# A nanobody against an Algoriella N-acetyltransferase

The target is a RimJ/RimL family protein N-acetyltransferase from Algoriella. All structures here are computed rather than measured, as is every verdict on whether an edit helps or harms binding.

Target sequence: MHHLKFETERLIIEPMTKEDTDFIYQLVNTEGWLKNIGDRKVNTKEDATAYIKKIVNNSNYTYLVFKQKENQQPLGLVTLIKRDYLEDYDIGFAILPEFEKKGFAYEASKKLMEIIETENICTKVFAITLPENTPSILLIKKLGLTYVNEIHEDNETLSVYQKVF

Starting nanobody: QVKLEESGGGLVQAGGSLRLSCAASGRTISTFQSGWFRQTPGKERELVAAILQNIGITHYADSVKGRFTISRDNAKSTVYLQMNSLKPEDTAVYYCAAIDSTTFDEYWGPGTQVTVSS

Computed backbone of the complex, before any changes:
């Protein structure tokens, strides 16, 4: 079996697969996800499997699950998405509430930023978030992204950040 | 429904280079995880390098980091392994593999021999 994986001090980061159904079902239904990312209408485990299949079969989406190295407990996602309204990929992150504020999301996102740079995946990376999502904005800024502008998508105003490598 | 076939193996002197190719036929592999594995007699097959076909993000075993480069050409449904600064311990049968992230179906090539002489 071959699996692409990356390691940090505390984390293993690997592509999302159908095996992540239970974790994804939990994650996309958290209050933070629903408020800040949006309802994906994942109401059953079967919906979660279908959601995963949609993502893994779309070449514009790359979802990576980060897990604790010690016990392989899934904690969250880091993502690269190529959107039709951005020049290049945006980086995203989400984490289960019980693992927030322990530096895990930053650790995983920082590793993904390093991979993007060292492998020349893109010359600019973006991040989008609700203007009121202060924790996300702080993490985005910590990763070295700077504010660009706001855009309107899906009846929402989103703040756009970027980093040029 | 995906068939993989390696080419480019052979005999090479230590310090030399080889380029392996893996052609996929049947279905597209543009959303698969692909990689190269190798096996020496009496040992288990080990990962050499992996790539996400869609975006091109890679991973390498520590033993080959800095010497080997995995790449792909989705238009040709082909995965490559550029092997530089070859050492006798790189001698093995090299296998191309691809996995469908949705079904977990694994597809393997028949393998190609790489022999590095001292």
């Amino acid at each position: 079996m071959h699996h692409l994986k990356f390691e940090t001090e505390r984390l293993i980061i690997e592509p999302m697969t159908k095996e992540d159904t239970d974790f994804i079902y939990q994650l996309v239904n958290t209050e933070g996800w629903l408020k800040n990312i949006g309802d994906r209408k994942v109401n059953t485990k079967e919906d979660a499997t279908a959601y995963i299949k949609k993502i893994v079969n779309n070449s514009n989406y790359t979802y990576l699950v980060f897990k604790q190295k010690e016990n392989q407990q899934p904690l969250g996602l880091v993502t690269l998405i190529k959107r039709d309204y951005l020049e290049d990929y945006d980086i995203g992150f989400a984490i289960l509430p019980e693992f927030e504020k322990k530096g895990f999301a930053y650790e995983a996102s920082k590793k993904l930023m390093e991979i993007i740079e060292t492998e020349n995946i893109c010359t600019k990376v973006f991040a989008i978030t609700l203007p009121e999502n202060t924790p996300s904005i702080l993490l985005i800024k910590k990763l070295g992204l700077t504010y660009v502008n706001e855009i309107h998508e899906d009846n929402e105003t989103l703040s756009v950040y970027q980093k040029v490598f | 429904q995906v068939k993989l076939e390696e080419s480019g193996g052979g005999l090479v002197q230590a310090g030399g280079s080889l380029r392996l190719s893996c052609a996929a036929s049947g279905r597209t592999i543009s959303t698969f995880q692909s990689g190269w594995f190798r096996q020496t007699p009496g040992k288990e097959r080990e990962l050499v390098a992996a790539i996400l076909q869609n975006i091109g993000i890679t991973h390498y075993a520590d033993s080959v980091k800095g010497r080997f480069t995995i790449s792909r050409d989705n238009a040709k449904s082909t995965v490559y392994l550029q092997m530089n600064s070859l050492k006798p311990e790189d001698t093995a049968v090299y296998y191309c593999a691809a996995i469908d992230s949705t079904t977990f179906d694994e597809y393997w090539g028949p393998g190609t021999q790489v022999t590095v002489s001292s």

Residues are numbered sequentially along each chain, not by an antibody scheme, and all edits are to the binder.

The starting design uses all three of its CDR loops. In CDR2, Ile55 and Ile57 rest on a largely nonpolar target surface, while Thr58 hydrogen-bonds to target Glu119. Gln33 of CDR1 and Leu52 of CDR2 meet target Pro15. In CDR3, Thr102 hydrogen-bonds to target Asn57, and Phe104 lies along target Thr17, Lys18 and Glu19.

## Round 1: Ser34 to Tyr, His59 to Asn, Thr102 to Arg

Ser34 has no stable target contact. His59 touches target Leu4 and hydrogen-bonds to the Lys5 backbone, while Thr102 meets target Lys53 and Asn57.

For the binder carrying these edits, predicted association is strongly disfavored relative to the starting design, which remains the running best. No reliable pose emerges. Arginine may be repelled by target Lys53, but the edits cannot be separated.

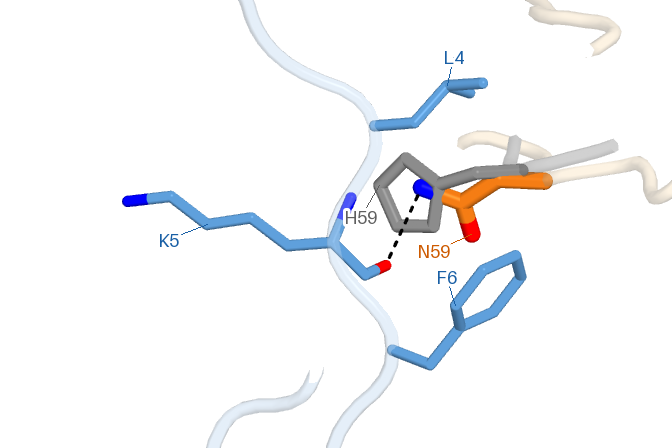
His59 to Asn beside target Leu4, Lys5 and Phe6, with the old side chain gray, the new one orange and target residues blue. Throughout, dashed lines are the polar contacts of just the one model drawn; a bond that most other predictions lack is treated as absent in the text.

## Round 2: Ala50 to Ser, Ile99 to His, Ser101 to His

Ala50 in CDR2 rests against target Leu4. In CDR3, Ile99 has no consistent partner, and Ser101 grazes target Thr17, Lys18 and Val56.

The modelled complex is likely much looser than with the running best, and the edits are dropped. His99 reaches target Met1 and His3, and His101 meets target Pro15 and Thr17. However, Gln33 leaves target Pro15 and Ser50 only brushes target Leu4, so the new contacts may come at the expense of better ones.

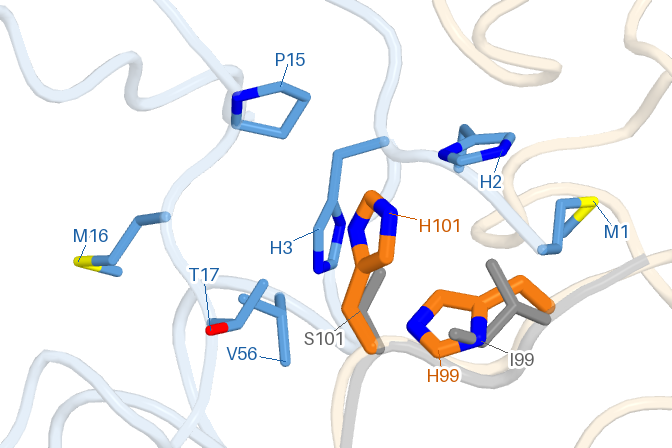
Ser101 to His and Ile99 to His, with target Met1, His3, Pro15 and Thr17.

## Round 3: Ser34 to Leu, Ile51 to Arg, Ile57 to Thr

Ser34 makes no lasting contact, and Ile51 in CDR2 skims target Leu4. Ile57 nestles against target Phe6, Ile115 and Ile121.

For these edits, predicted binding is far lower, so the running best stands. The variant finds no dependable pose. Threonine may be too small and polar for that hydrophobic patch, though the other edits could disturb the nanobody's fold.

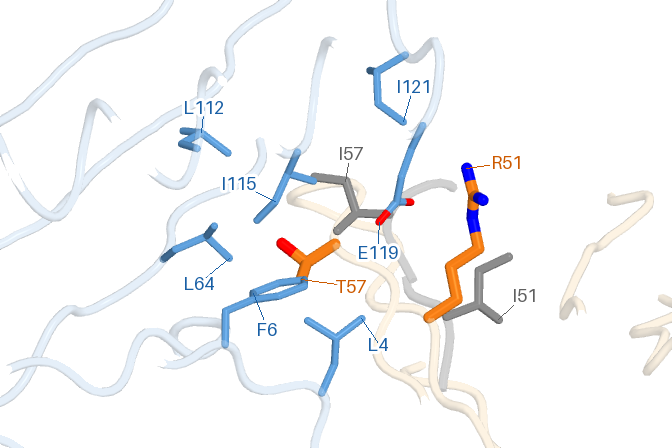
Ile57 to Thr and Ile51 to Arg, laid onto the earlier pose near target Leu4, Phe6, Ile115 and Ile121.

## Round 4: Ile55 to Val, Ser101 to Ala, Thr102 to Asp

Ile55 contacts target Thr62, Leu80, Tyr89 and Ile121. Ser101 makes only glancing contact, and Thr102 touches target Lys53 while bonding to Asn57.

With these edits, computed binding appears enhanced, and all three enter the running best. Val55 keeps only target Thr62 and Tyr89. Target Asn57 now hydrogen-bonds to binder Asp102, Ser30 and the Ala101 backbone, and Phe32 settles against target Pro15 and Thr17. These gains may outweigh lost contacts, including those of binder Thr31, but no single edit can be credited.

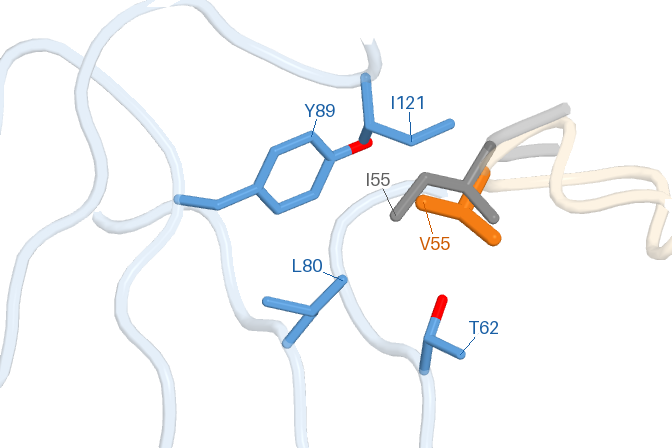
Ile55 to Val, with target Thr62, Leu80, Tyr89 and Ile121.

## Round 5: Ala50 to Val, Ile57 to His

Both positions face nonpolar target residues: Leu4 for Ala50, and Phe6, Ile115 and Ile121 for Ile57.

For the binder carrying this pair, predicted association is strongly disfavored, and the running best is kept. Its placement on the target is uncertain. A polar imidazole plausibly suits the hydrophobic patch poorly, and valine may crowd position 50.

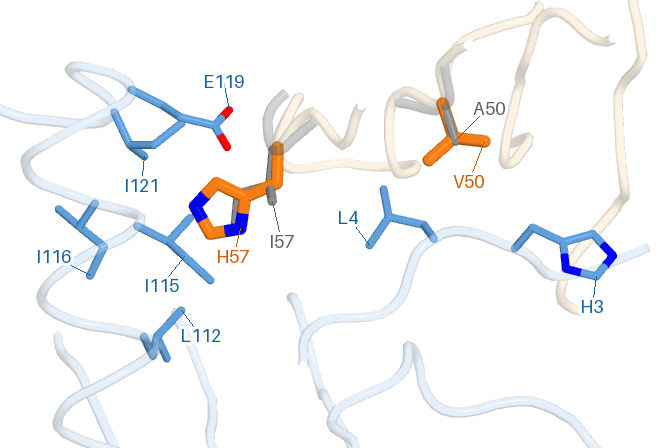
Ile57 to His and Ala50 to Val, overlaid on the earlier pose near target Leu4, Ile115 and Ile121.

## Round 6: Phe32 to Leu, Asn54 to Ser

Phe32 in CDR1 covers target Pro15, Thr17 and Val56. Asn54 in CDR2 touches target Ser59 and hydrogen-bonds to the Val56 and Asn58 backbones.

The modelled complex is likely looser than with the running best, so neither edit stays. Leu32 retains only target Val56, and Ser54 trades the backbone bonds for one to target Thr62. Aromatic rings stack well on proline, so losing that pairing may contribute.

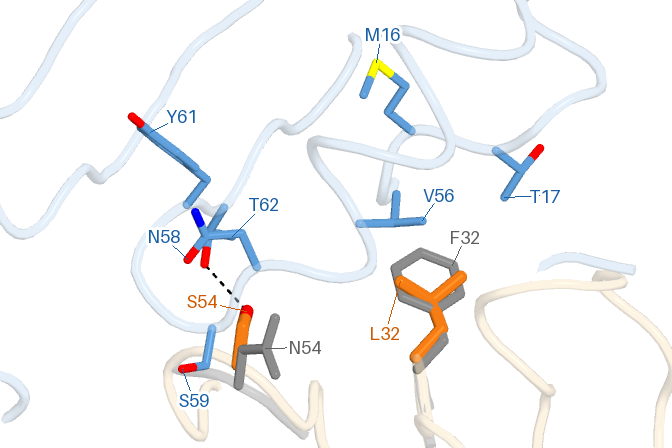
Asn54 to Ser and Phe32 to Leu, with target Thr17, Val56, Asn58, Ser59 and Thr62.

## Round 7: Phe32 to Tyr, Asp100 to Glu

Phe32 lies against target Pro15, Thr17 and Val56, whereas Asp100 in CDR3 has no regular partner.

For these edits, predicted binding is higher, and both are carried forward. Tyr32 contacts target Pro15, Met16 and Val56 and hydrogen-bonds to the Met16 backbone, although binder Ser30 and Asn54 lose hydrogen bonds. Glu100 remains unengaged. A ring that keeps its packing and adds a polar anchor is the likelier explanation, but tyrosine is not tested alone.

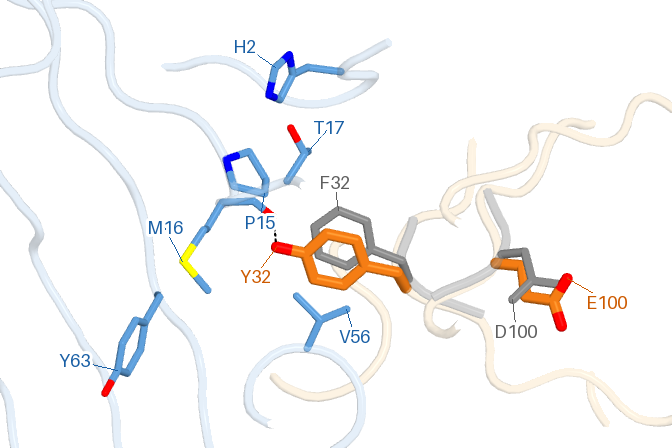
Phe32 to Tyr and Asp100 to Glu, with target Pro15, Met16, Thr17 and Val56.

## Round 8: Gln33 to Tyr, Gly35 to Ser, Thr58 to Glu

Gln33 touches target Pro15 and bonds to the His3 and Leu4 backbones. Nearby Gly35 grazes target His3. Thr58 hydrogen-bonds to target Glu119 through both backbone and side chain.

In the presence of these edits, computed binding appears diminished, and they are discarded. Tyr33 lies along target His2, His3 and Leu4 without the backbone bonds, and Ser35 bonds to target His2. Glu58 keeps its backbone bond but puts a negative charge beside target Glu119, a probable penalty.

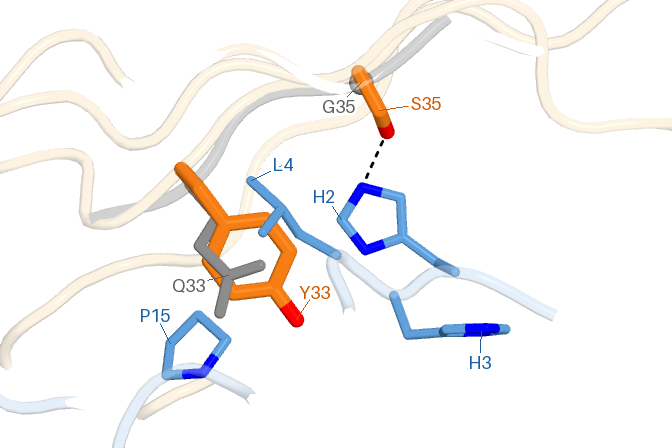
Gln33 to Tyr and Gly35 to Ser, with target His2, His3, Leu4 and Pro15.

## Round 9: Gly35 to Tyr, Ala50 to Tyr, Ala101 to Ser

Gly35 brushes target His3, Ala50 sits against target His3 and Leu4, and Ala101 skims target Val56 and Asn57.

For this variant, predicted association is disfavored relative to the running best, which is retained. Tyr35 engages target His2 and His3, Tyr50 touches target Leu4, and Ser101 bonds to target Asn57. Binder Asn54 gains hydrogen bonds, but Gln33, Phe37 and His59 lose contacts along the target's N-terminal segment, which the bulky rings may displace.

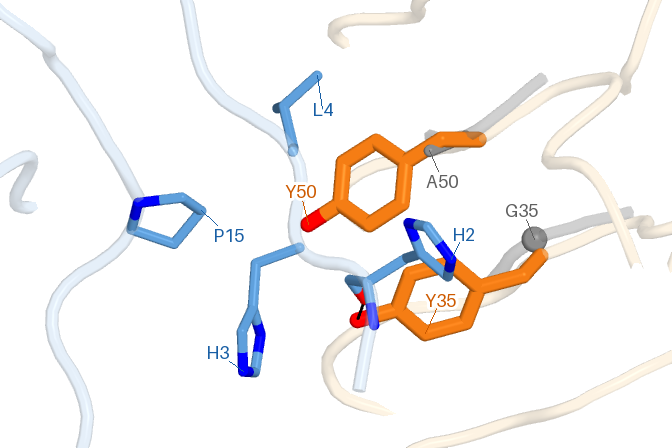
Gly35 to Tyr and Ala50 to Tyr, with target His2, His3, Leu4 and Pro15.

## Round 10: Tyr32 to Thr, Ala101 to Tyr, Phe104 to Arg

Tyr32 holds target Pro15, Met16 and Val56, and Ala101 makes only light contact. Phe104 spans target Thr17, Lys18, Ile52 and Val56.

The complex is predicted to be much looser, leaving the running best unchanged. No convincing pose is found. Removing both rings from around target Val56 is a plausible cause, as is added bulk at position 101.

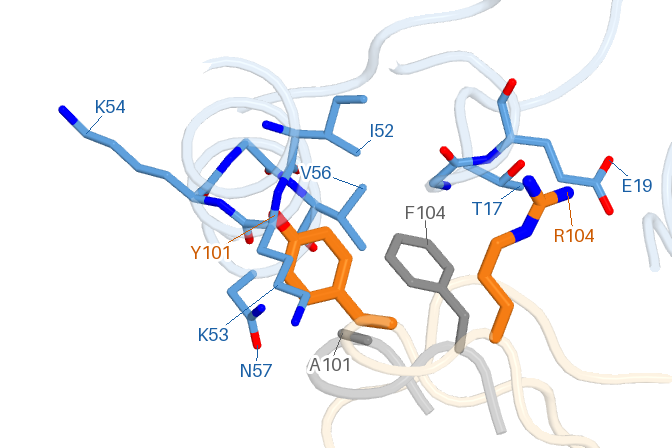
Phe104 to Arg and Ala101 to Tyr, laid onto the earlier pose near target Lys18, Ile52, Val56 and Asn57.

## Round 11: Tyr32 to His, Ile57 to Leu, Phe104 to Asp

Tyr32 and Phe104 bridge the target's Pro15 loop and Val56 helix, while Ile57 occupies the hydrophobic patch.

For these edits, predicted binding is far lower, and none is kept. His32 touches only target Val56. Asp104 contacts target Lys18 and bonds to its backbone but leaves the helix. Leu57 keeps the same partners as isoleucine, so lost packing at 32 and 104 is the more visible explanation.

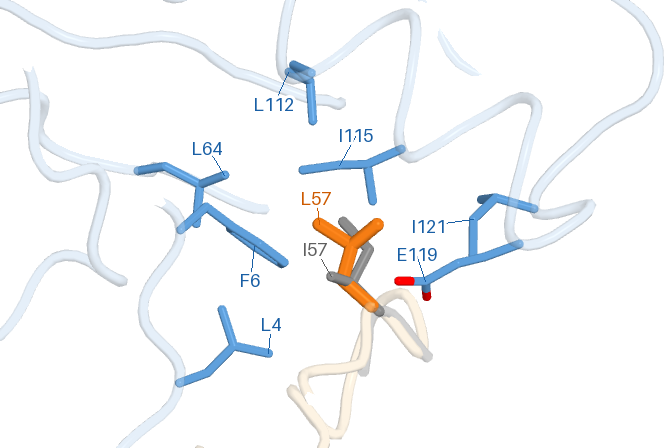
Ile57 to Leu, with target Phe6, Ile115 and Ile121.

## Round 12: Ile57 to Val, Phe104 to Leu

Ile57 meets target Phe6, Ile115 and Ile121, and Phe104 covers target Thr17, Lys18, Ile52 and Val56.

With this pair, computed binding appears greatly diminished, and the running best stands. Val57 keeps its partners and adds target Leu4 and Glu119, while Leu104 exchanges target Thr17 for Lys53. Asp105 gains a salt bridge to target Lys18, and Val55 loses target Tyr89. These contacts do not explain so large a drop, though smaller side chains may fit less snugly.

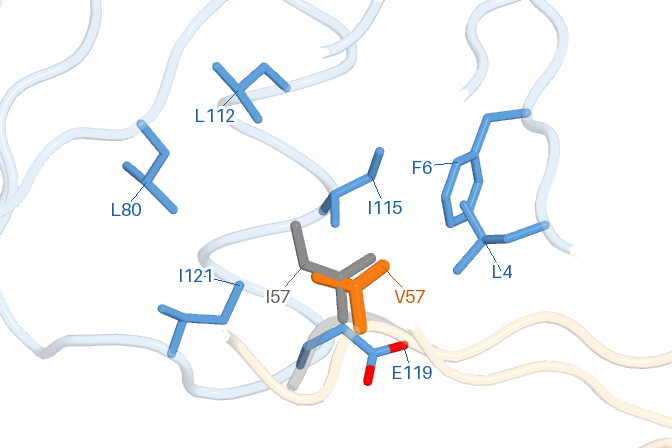
Ile57 to Val, with target Leu4, Phe6, Ile115, Glu119 and Ile121.

## Round 13: Thr31 to Ile, Gln53 to Trp, Ala97 to Tyr

Thr31 in CDR1 and Gln53 in CDR2 have no persistent target contact. Ala97, at the base of CDR3, just reaches target His3.

For the binder carrying these edits, predicted association is favored, and it becomes the running best. Tyr97 rests against target His3 and Phe104 gains target Met1, while binder Gln33, Ile99 and Glu106 lose some contact. Ile31 and Trp53 stay unengaged. Ring packing against histidine may explain the gain, though indirect effects of the other edits remain possible.

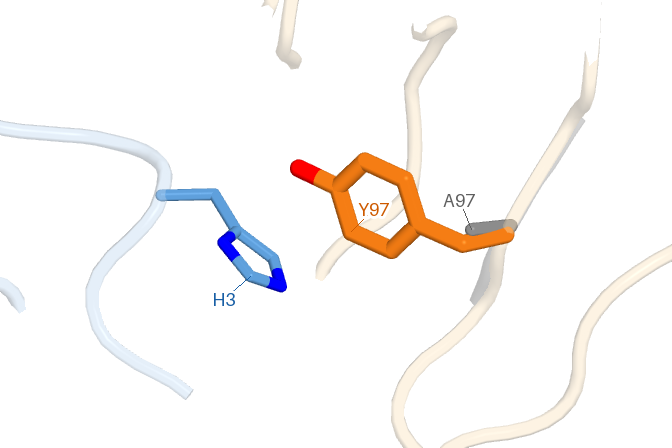
Ala97 to Tyr beside target His3.

## Round 14: Tyr32 to Phe, Val55 to Ile, Phe104 to Leu

Tyr32 bonds to the target's Met16 backbone, and Val55 touches target Thr62 and Tyr89. Phe104 contacts target Met1, Thr17, Lys18, Ile52 and Val56.

The modelled complex is likely looser than with the running best, so the edits are dropped. Ile55 regains target Leu80 and Ile121, but Phe32 loses target Met16 and Leu104 keeps only target Thr17 and Lys18. Either loss could matter. The decline is milder than in round 12, which shares Leu104, hinting that Val57 is costly there, although the backgrounds differ.

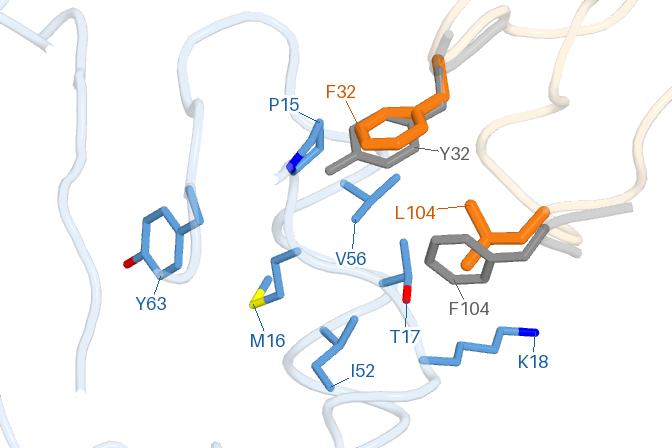
Phe104 to Leu and Tyr32 to Phe, with target Pro15, Met16, Lys18, Ile52 and Val56.

## Round 15: Gly56 to Asp, Ile57 to Lys, Phe104 to Arg

Gly56 in CDR2 grazes target Glu119 and Ile121. Ile57 sits on the hydrophobic patch, and Phe104's partners include target Lys18 and Ile52.

For these edits, predicted binding is far lower, and the running best is kept. No trustworthy pose results. Charges on nonpolar surfaces are probably costly, and Asp56 and Arg104 may also be repelled by target Glu119 and Lys18, respectively.

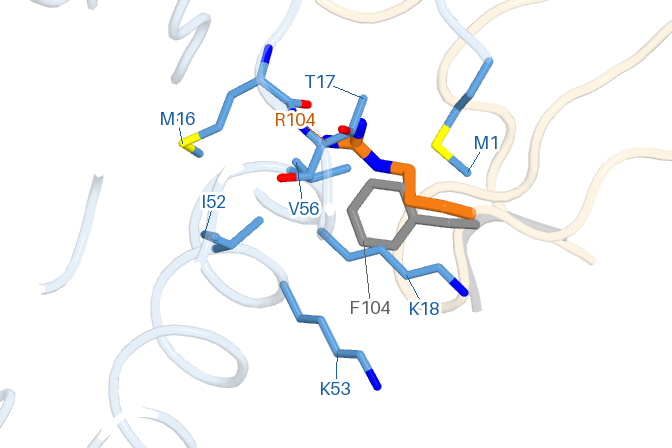
Phe104 to Arg, overlaid on the earlier pose near target Met1, Thr17, Lys18, Ile52 and Val56.

## The final design

The best design overall comes from round 13 and includes the edits of rounds 4 and 7. It is predicted to bind far better than the start, with a confidently modelled interface.

Final nanobody: QVKLEESGGGLVQAGGSLRLSCAASGRTISIYQSGWFRQTPGKERELVAAILWNVGITHYADSVKGRFTISRDNAKSTVYLQMNSLKPEDTAVYYCYAIEADTFDEYWGPGTQVTVSS

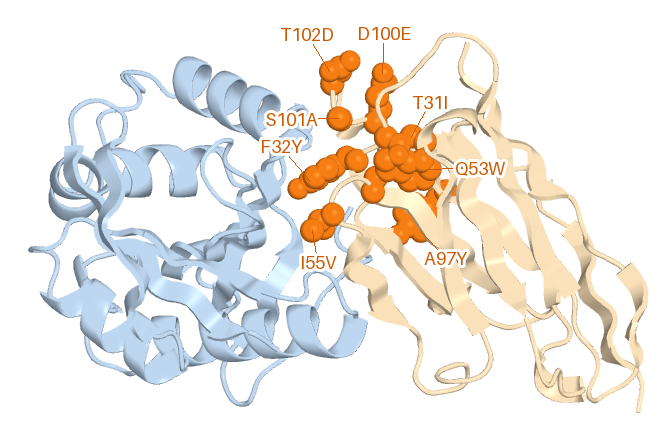
The final complex, with the target pale blue, the binder pale orange and side chains that differ from the start as orange spheres.

## What this target wants from a binder

Because edits always come in groups, each preference is an inference. The predictions favor isoleucine at binder position 57, against target Phe6, Ile115 and Ile121. Every variant replacing it fares far worse, even with leucine or valine. They also favor aromatic rings: Phe104 across target Lys18, Ile52 and Val56, Tyr32 on target Pro15 with a bond to the Met16 backbone, and Tyr97 against target His3.

Around these, the favored designs pair Thr58 with target Glu119 and Asp102 with target Asn57 through hydrogen bonds. They set a compact Val55 against target Thr62 and Tyr89, and keep Gly35 and Ala50 small beside the target's N-terminal segment.

The predictions argue against polar or charged residues at 57 and 104, an acid at 58, and loss of the tyrosine at 32. Added contacts alone are a poor guide, since several variants gain them while predicted binding falls.